User: The target is a VOC family protein from the Terrabacteria group.

Target sequence: MTIVHGVVFDCADAAALAAFWKDALGWEYRTRRPEEGWVSLQPPGGPAAGFISFGAVPEGKVVKNRVHLDIRPSEGVAWEEERARLEALGATTLQHFEDAHDIMADPEGNEFCLLNPRWY

Starting nanobody, numbered sequentially along the chain: QVQLQESGGGLVQSGGSLRLSCAASRNDFIILAAGWYRQAPGNQRELVASINSDGRTDYVDSVKGRFTISRDIAENTVYLQMNSLNPEDTAVYYCKGLIFRSDYRELYWGKGTQVTVSS

Computed backbone of the complex, before any changes:
């Protein structure tokens, strides 16, 4: 049996992209080696699994990702409020599906969905 | 083309019950989440009840304890059980569904079903 240890984002700037996701998720640093192109995040106070990590690579993004995160606002946070907060952190709204969800991009163009908590 | 179809509306006496159903036109159009809305003449369409993809439900105060939204995943159908109906519940009832298709998730409206509650 295998265990999902985490997800790795291949990226251009591991420190900057990790900083965006750290603030977006309210997570904490697990490992910070930005001069080696590696940063890892973990849930606050959580177990040693379920990490999101960022590894610098020379390849750029060329096409839409075929894997993306679905994220939703924390309880009590309005969907529009969370969209605005993520945009202030450096995300871009690519498409607004009225009432359903947003397709957004992180600062390096990785697509993700911000879900309307009414339906998710 | 995706179509949601409501059924179960009609005329009922005050204090009575009705059960509304909402189904997609094709079984490969999976209903992930849904809401029931209603619109009385001269009013805006308002959300009445919703069920999210995890099965969590929410209701407006005016129907709490009287209406129950549910989803049958095997039949790909959403229901609204309406009990203790009163004339103020008279409206056209619309299903709005979050549908997963081969390419993405989108919201679709049904065409509506009339509910009339007589005194």
């Amino acid at each position: 049996m295998t265990i999902v240890h985490g997800v790795v984002f291949d990226c251009a700037d591991a420190a900057a992209l990790a900083a965006f996701w750290k603030d977006a998720l309210g997570w904490e640093y697990r490992t910070r080696r930005p001069e080696e192109g590696w940063v890892s995040l973990q849930p606050p106070g959580g177990p040693a699994a379920g990490f999101i990590s960022f590894g610098a690579v020379p390849e750029g993004k060329v096409v839409k990702n075929r894997v993306h995160l679905d994220i939703r606002p924390s309880e009590g946070v309005a969907w529009e409020e969370e969209r605005a907060r993520l945009e202030a952190l450096g995300a871009t709204t690519l498409q607004h599906f009225e009432d359903a969800h947003d397709i957004m991009a992180d600062p390096e163009g990785n697509e993700f969905c911000l879900l309307n908590p009414r339906w998710y | 083309q995706v179509q949601l179809q409501e059924s179960g509306g009609g005329l009922v006496q005050s204090g009575g019950s009705l059960r509304l159903s909402c189904a997609a036109s094709r079984n490969d159009f999976i209903i992930l989440a849904a809401g029931w809305y209603r619109q009385a003449p001269g009013n805006q369409r308002e959300l009445v009840a919703s069920i999210n993809s995890d099965g969590r439900t929410d209701y407006v105060d005016s129907v709490k304890g009287r209406f129950t939204i549910s989803r049958d995943i095997a039949e790909n159908t959403v229901y609204l059980q309406m009990n203790s109906l009163n004339p103020e519940d008279t409206a056209v009832y619309y299903c709005k569904g979050l549908i997963f298709r081969s390419d993405y998730r989108e919201l679709y409206w049904g065409k509506g079903t009339q509910v009339t509650v007589s005194s």

Reply: All structures and binding effects here are computed predictions, and however plausible, none has been measured.

User: What happens with L98→F, R105→N and L107→F in the binder's CDR3?

Reply: Together they are predicted to be very damaging. In the starting design, L98 and R105 rest against target Y120, R105 forms a salt bridge with target D70, and L107 lies against target D99, A100 and W119. The mutant has no reliable placement. Lost charge or added bulk could be responsible, and the starting design remains the current lead.

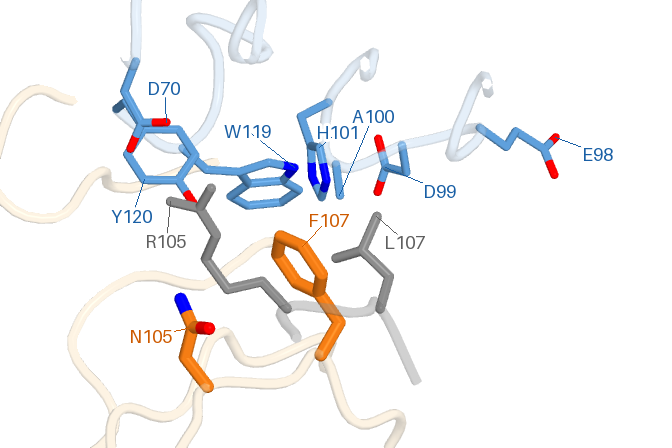
L107→F and R105→N near target D70, D99, W119 and Y120, with old side chains gray, new ones orange and target residues blue. These views use one predicted model apiece and draw its polar contacts as dashes; the text goes by what most predictions agree on, which may be fewer bonds.

User: How about A34→G in CDR1 with D58→E in CDR2?

Reply: This design comes out ahead in the prediction and becomes the current lead. Position 34 only grazes target W119 either way, but the longer E58 reaches target R118 for a new salt bridge. Binder R56 also pairs with target E75, S53 gains a hydrogen bond to the target's Y120 backbone, and N52 shifts its own from there to P117. The charge pairs plausibly help, though neither mutation is tested alone.

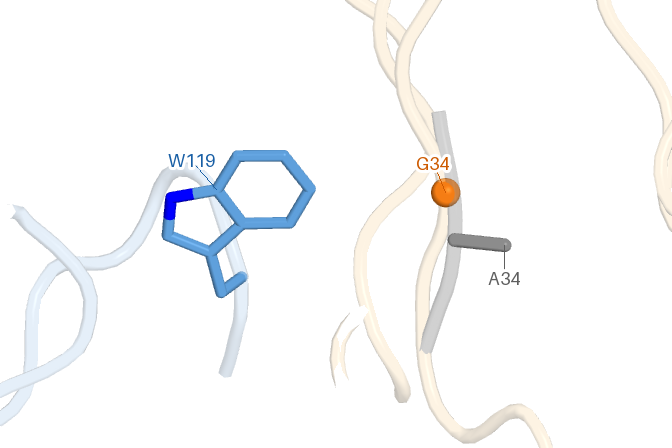
A34→G beside target W119.

User: And S50→G in CDR2?

Reply: It is predicted to be harmless, with no real gain, so the lead keeps serine. Both residues hardly meet target R118, suggesting that the hydroxyl contributes little.

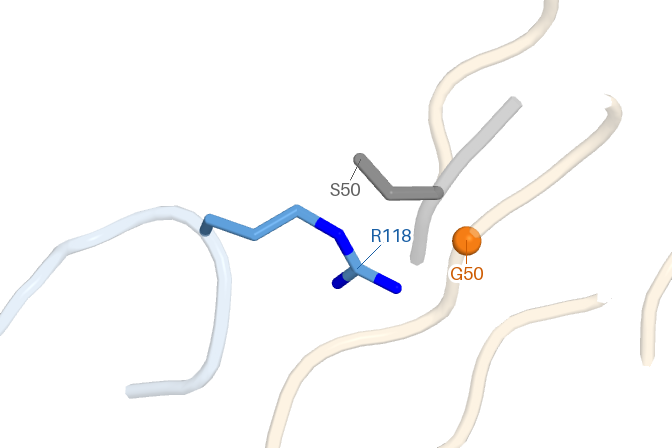
S50→G beside target R118.

User: What do N52→Y and E58→Q do in CDR2?

Reply: They are predicted to diminish binding sharply and are dropped. N52 had nestled against target W119 and Y120 while hydrogen bonding to the P117 backbone, and E58 had paired with target R118. No dependable complex emerges. Tyrosine may be too large, and glutamine lacks the charge for that salt bridge.

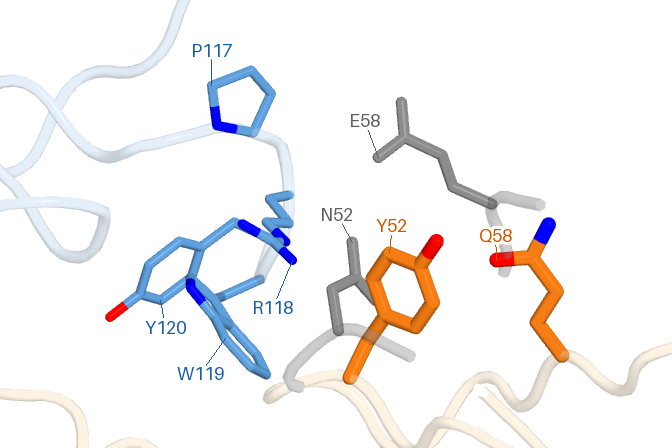
N52→Y and E58→Q near target P117, R118, W119 and Y120.

User: What about D54→R, in the same loop?

Reply: Arginine is superior by the score and joins the lead. Aspartate only brushed target Y120. R54 lies against target R72 and Y120 and hydrogen bonds to the Y120 backbone, while binder S53 loses its bond there. These contacts apparently outweigh having two positive charges close together, perhaps because flat guanidinium groups can stack.

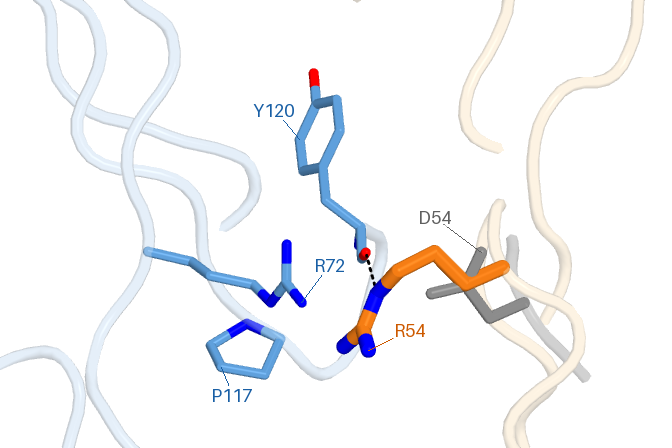
D54→R with target R72, P117 and Y120.

User: How does R54→K compare?

Reply: Lysine comes out far behind in the prediction, so arginine stays. K54 keeps the positive charge near target R72 but loses the snug fit and the hydrogen bond. Binder S53 regains its bond to target Y120 and binder K96 pairs with target E98, without making up the loss. Arginine's shape and hydrogen bonding seem to matter more than its charge.

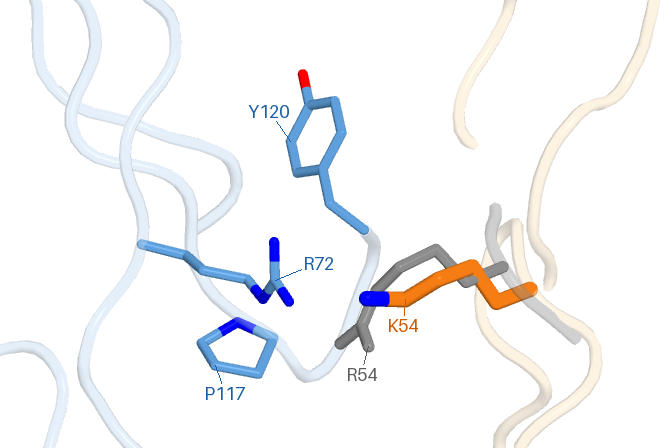
R54→K with target R72, P117 and Y120.

User: What comes of S50→I and I51→L in CDR2, plus S102→R in CDR3?

Reply: The trio is predicted to boost binding, and all three enter the lead. I50 presses against target R118 and W119, giving the tryptophan a hydrophobic neighbor that serine could not. Position 51 loses a faint touch on R118, and position 102 has no lasting target contact either way. I50 is the likeliest contributor, though its effect is not isolated.

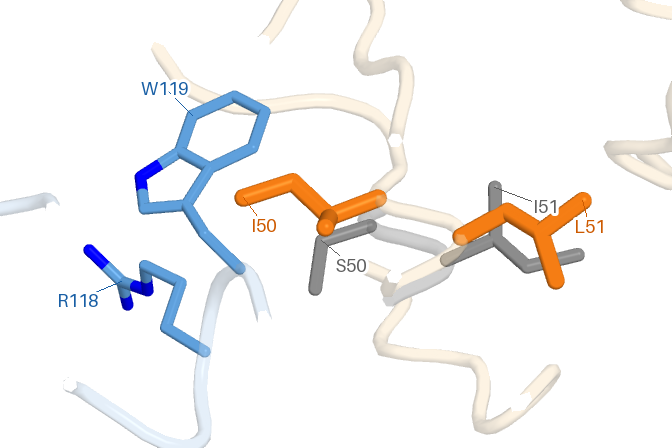
S50→I and I51→L near target R118 and W119.

User: What if R54→D restores the aspartate?

Reply: The reversion is predicted to be harmful, and the lead keeps R54. Binder S53 recovers its bond to the target's Y120 backbone, but D54 just skims Y120 and leaves target R72 unengaged. Opposite charge seems of little use on a side chain this short.

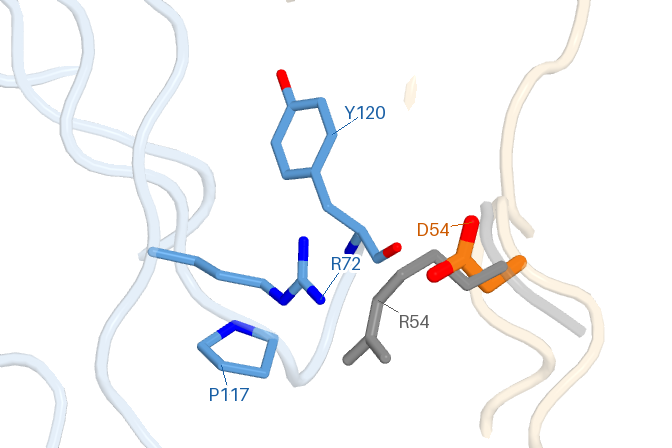
R54→D with target R72, P117 and Y120.

User: How do S53→N in CDR2 and L107→Y in CDR3 fare?

Reply: This design is far inferior by the score and is set aside. N53 keeps the main-chain hydrogen bond with target W119 and adds contact with Y120. Y107 bonds to the target's D99 backbone but loses leucine's contact with E98. Binder N52 also loses its bond to target P117, and binder E106 leaves target F97, so the larger side chains may unsettle both loops.

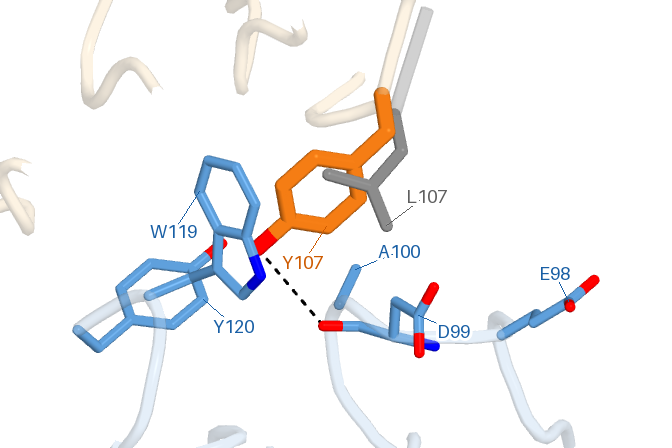
L107→Y with target E98, D99, A100, W119 and Y120.

User: And R56→K in CDR2 with L98→F and L107→F?

Reply: They come out behind in the prediction, leaving the lead unchanged. K56 fails to keep the salt bridge with target E75. F98 adds contact with target A100, while F107 loses target D99. The binder's R105 bridge to target D70 and its E106 contact with target F97 also disappear, hinting that the rings displace CDR3.

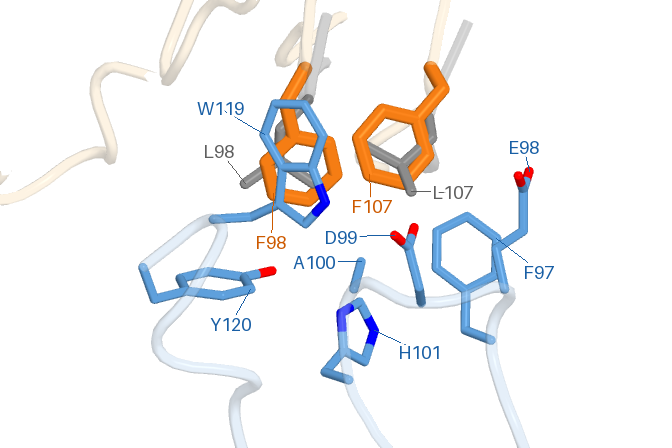
L107→F and L98→F near target F97, D99, A100, W119 and Y120.

User: What about I50→S, R54→L and E106→R?

Reply: The combination is predicted to be damaging and is not kept. S50 gives up the close fit against target R118 and W119. L54 still meets target Y120 but loses the hydrogen bond and the contact with R72. In CDR3, position 106 touches target F97 with either charge, so the CDR2 losses are the more evident explanation.

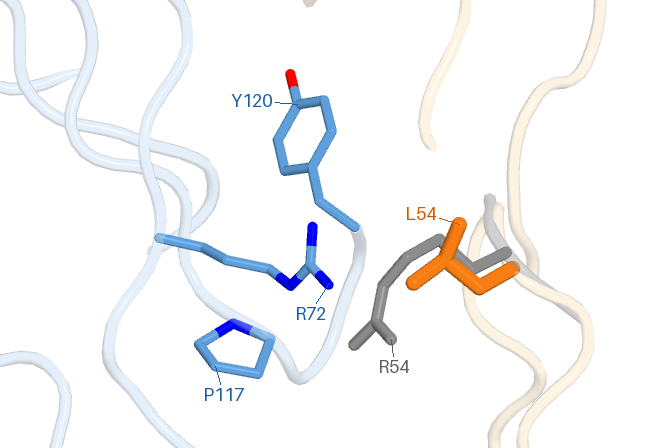
R54→L with target R72, P117 and Y120.

User: What is the effect of G34→L with L98→F?

Reply: They are predicted to diminish binding greatly, so the lead stands. L34 meets target W119 no more than glycine does, and F98 again adds target A100. Binder S53 gains contacts with target W119 and Y120, but N52 loses its bond to target P117, E58 its bridge to target R118, and R105 its contact with target Y120. The extra bulk may shift how the binder sits.

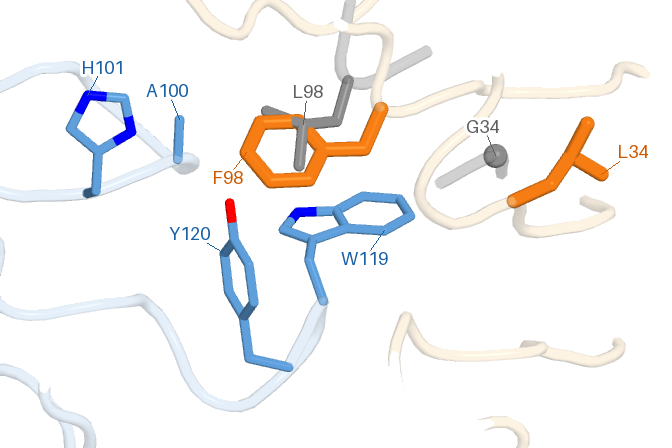
L98→F and G34→L near target A100, H101, W119 and Y120.

User: And G35→V in CDR1 with L98→Y?

Reply: This pair is predicted to be very harmful and is discarded. G35 sat at the fringe of target W119, and L98 lay against W119 and Y120. The mutant finds no trustworthy position, so crowding around the tryptophan is only a guess.

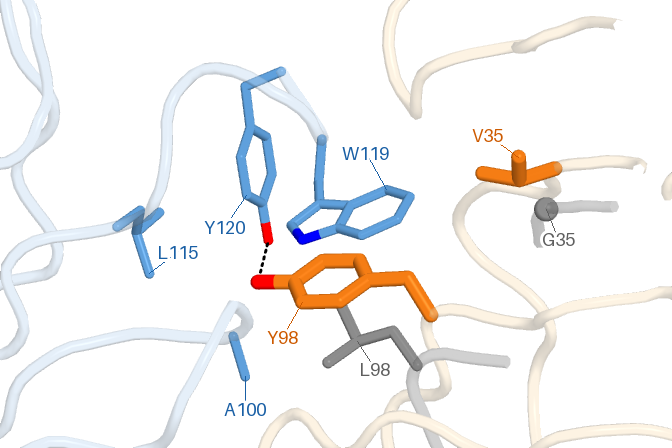
L98→Y and G35→V near target A100, L115, W119 and Y120.

User: What does Y104→E do in CDR3?

Reply: It is predicted to be tolerated, scoring about level, and the lead keeps tyrosine. Both side chains touch target F97, so this contact does not seem to need an aromatic ring.

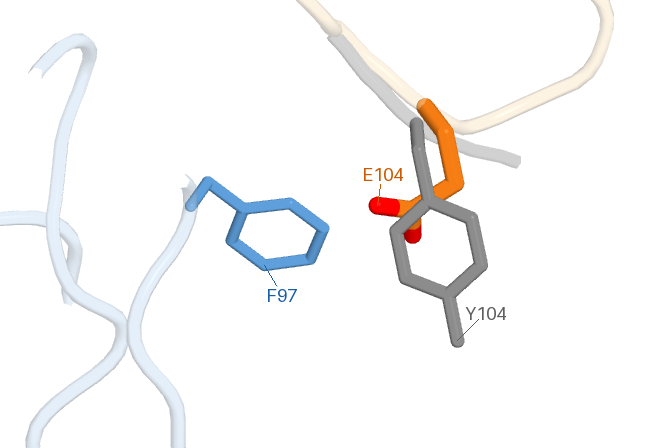
Y104→E beside target F97.

User: How about N52→L, K96→Q and R105→Y?

Reply: They fall far behind in the prediction and are not carried forward. Leucine cannot make N52's side-chain hydrogen bonds, and tyrosine cannot form R105's salt bridge with target D70. K96, in CDR3, had leaned on target W119. With no convincing arrangement of the complex, the cause cannot be assigned to any one mutation.

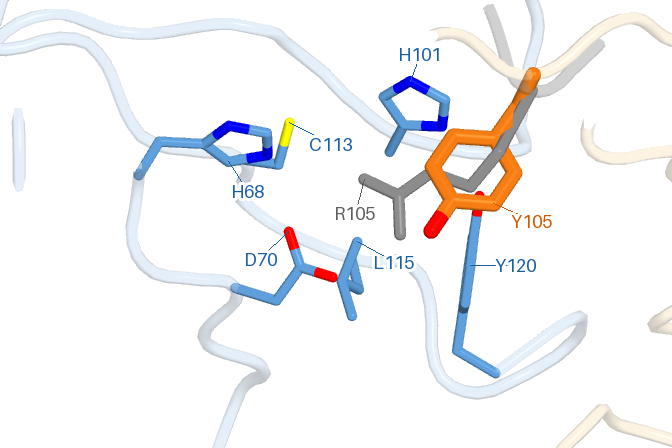
R105→Y laid onto the earlier design's pose, near target H68, D70, H101, C113, L115 and Y120.

User: What happens with S53→M and L107→K?

Reply: The design is far inferior by the score, and the lead holds. M53 keeps the main-chain bond with target W119 and adds contact with Y120. K107 forms salt bridges with target E98 and D99 while staying against A100 and W119. These apparent gains do not explain the result, though crowding at 53 or partly burying a charge at 107 could be costly.

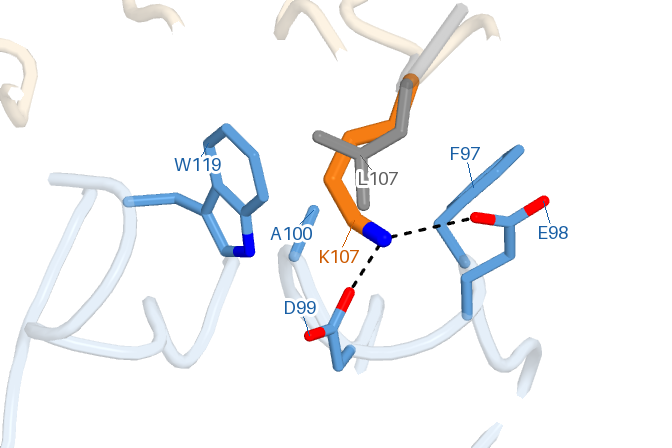
L107→K with target F97, E98, D99, A100 and W119.

User: And G34→R, G35→N and S53→N?

Reply: They are predicted to be severely damaging and are left out. R34 still hardly reaches target W119, while N35 now lies against it, and N53 adds contact with target Y120. Binder I50 loses W119 and binder E106 loses target F97, suggesting that the new bulk displaces existing contacts.

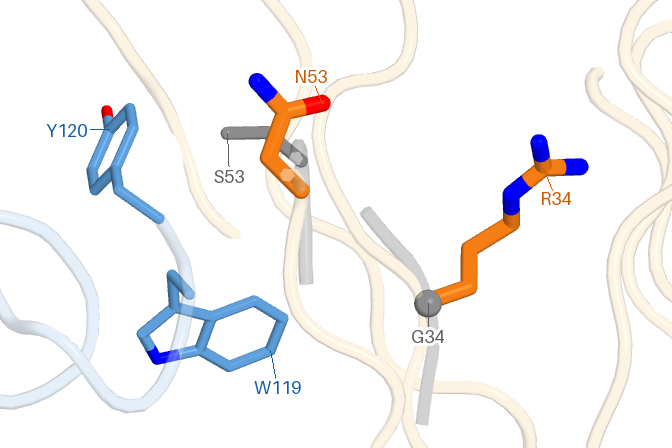
S53→N and G34→R near target W119 and Y120.

User: Which design is best overall?

Reply: The current lead, carrying A34→G, S50→I, I51→L, D54→R, D58→E and S102→R. It comes out far ahead of the starting nanobody in the prediction, with a confidently modelled interface.

Its sequence is: QVQLQESGGGLVQSGGSLRLSCAASRNDFIILAGGWYRQAPGNQRELVAILNSRGRTEYVDSVKGRFTISRDIAENTVYLQMNSLNPEDTAVYYCKGLIFRRDYRELYWGKGTQVTVSS

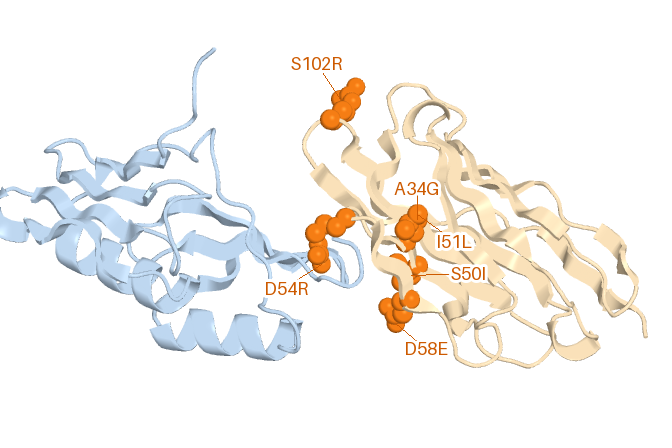
The whole final complex, with the target pale blue, the binder pale orange and side chains that differ from the start as orange spheres.

User: What does this target want from a binder?

Reply: The predictions favor a close fit around the target's C-terminal W119 and Y120. The binder supplies it with aliphatic A33, I50, L98 and L107, along with K96, and with small polar N52 and S53, which hydrogen bond to the target backbone. Position 54 has the clearest preference: arginine, lying against target R72 and Y120, outperforms both lysine and aspartate.

Around that core, the favored design pairs binder R56 with target E75, binder E58 with target R118, and binder R105 with target D70. Binder Y104 and E106 touch target F97, and 104 also accepts glutamate.

The predictions disfavor designs with aromatic rings at 98 or 107, lysine at 107, larger residues at 34, 35 or 53, or replacements for N52 or R105. Those mutations all come in combinations, so each individual warning is tentative. Throughout, extra contacts alone are a poor guide, especially when they displace existing hydrogen bonds and salt bridges.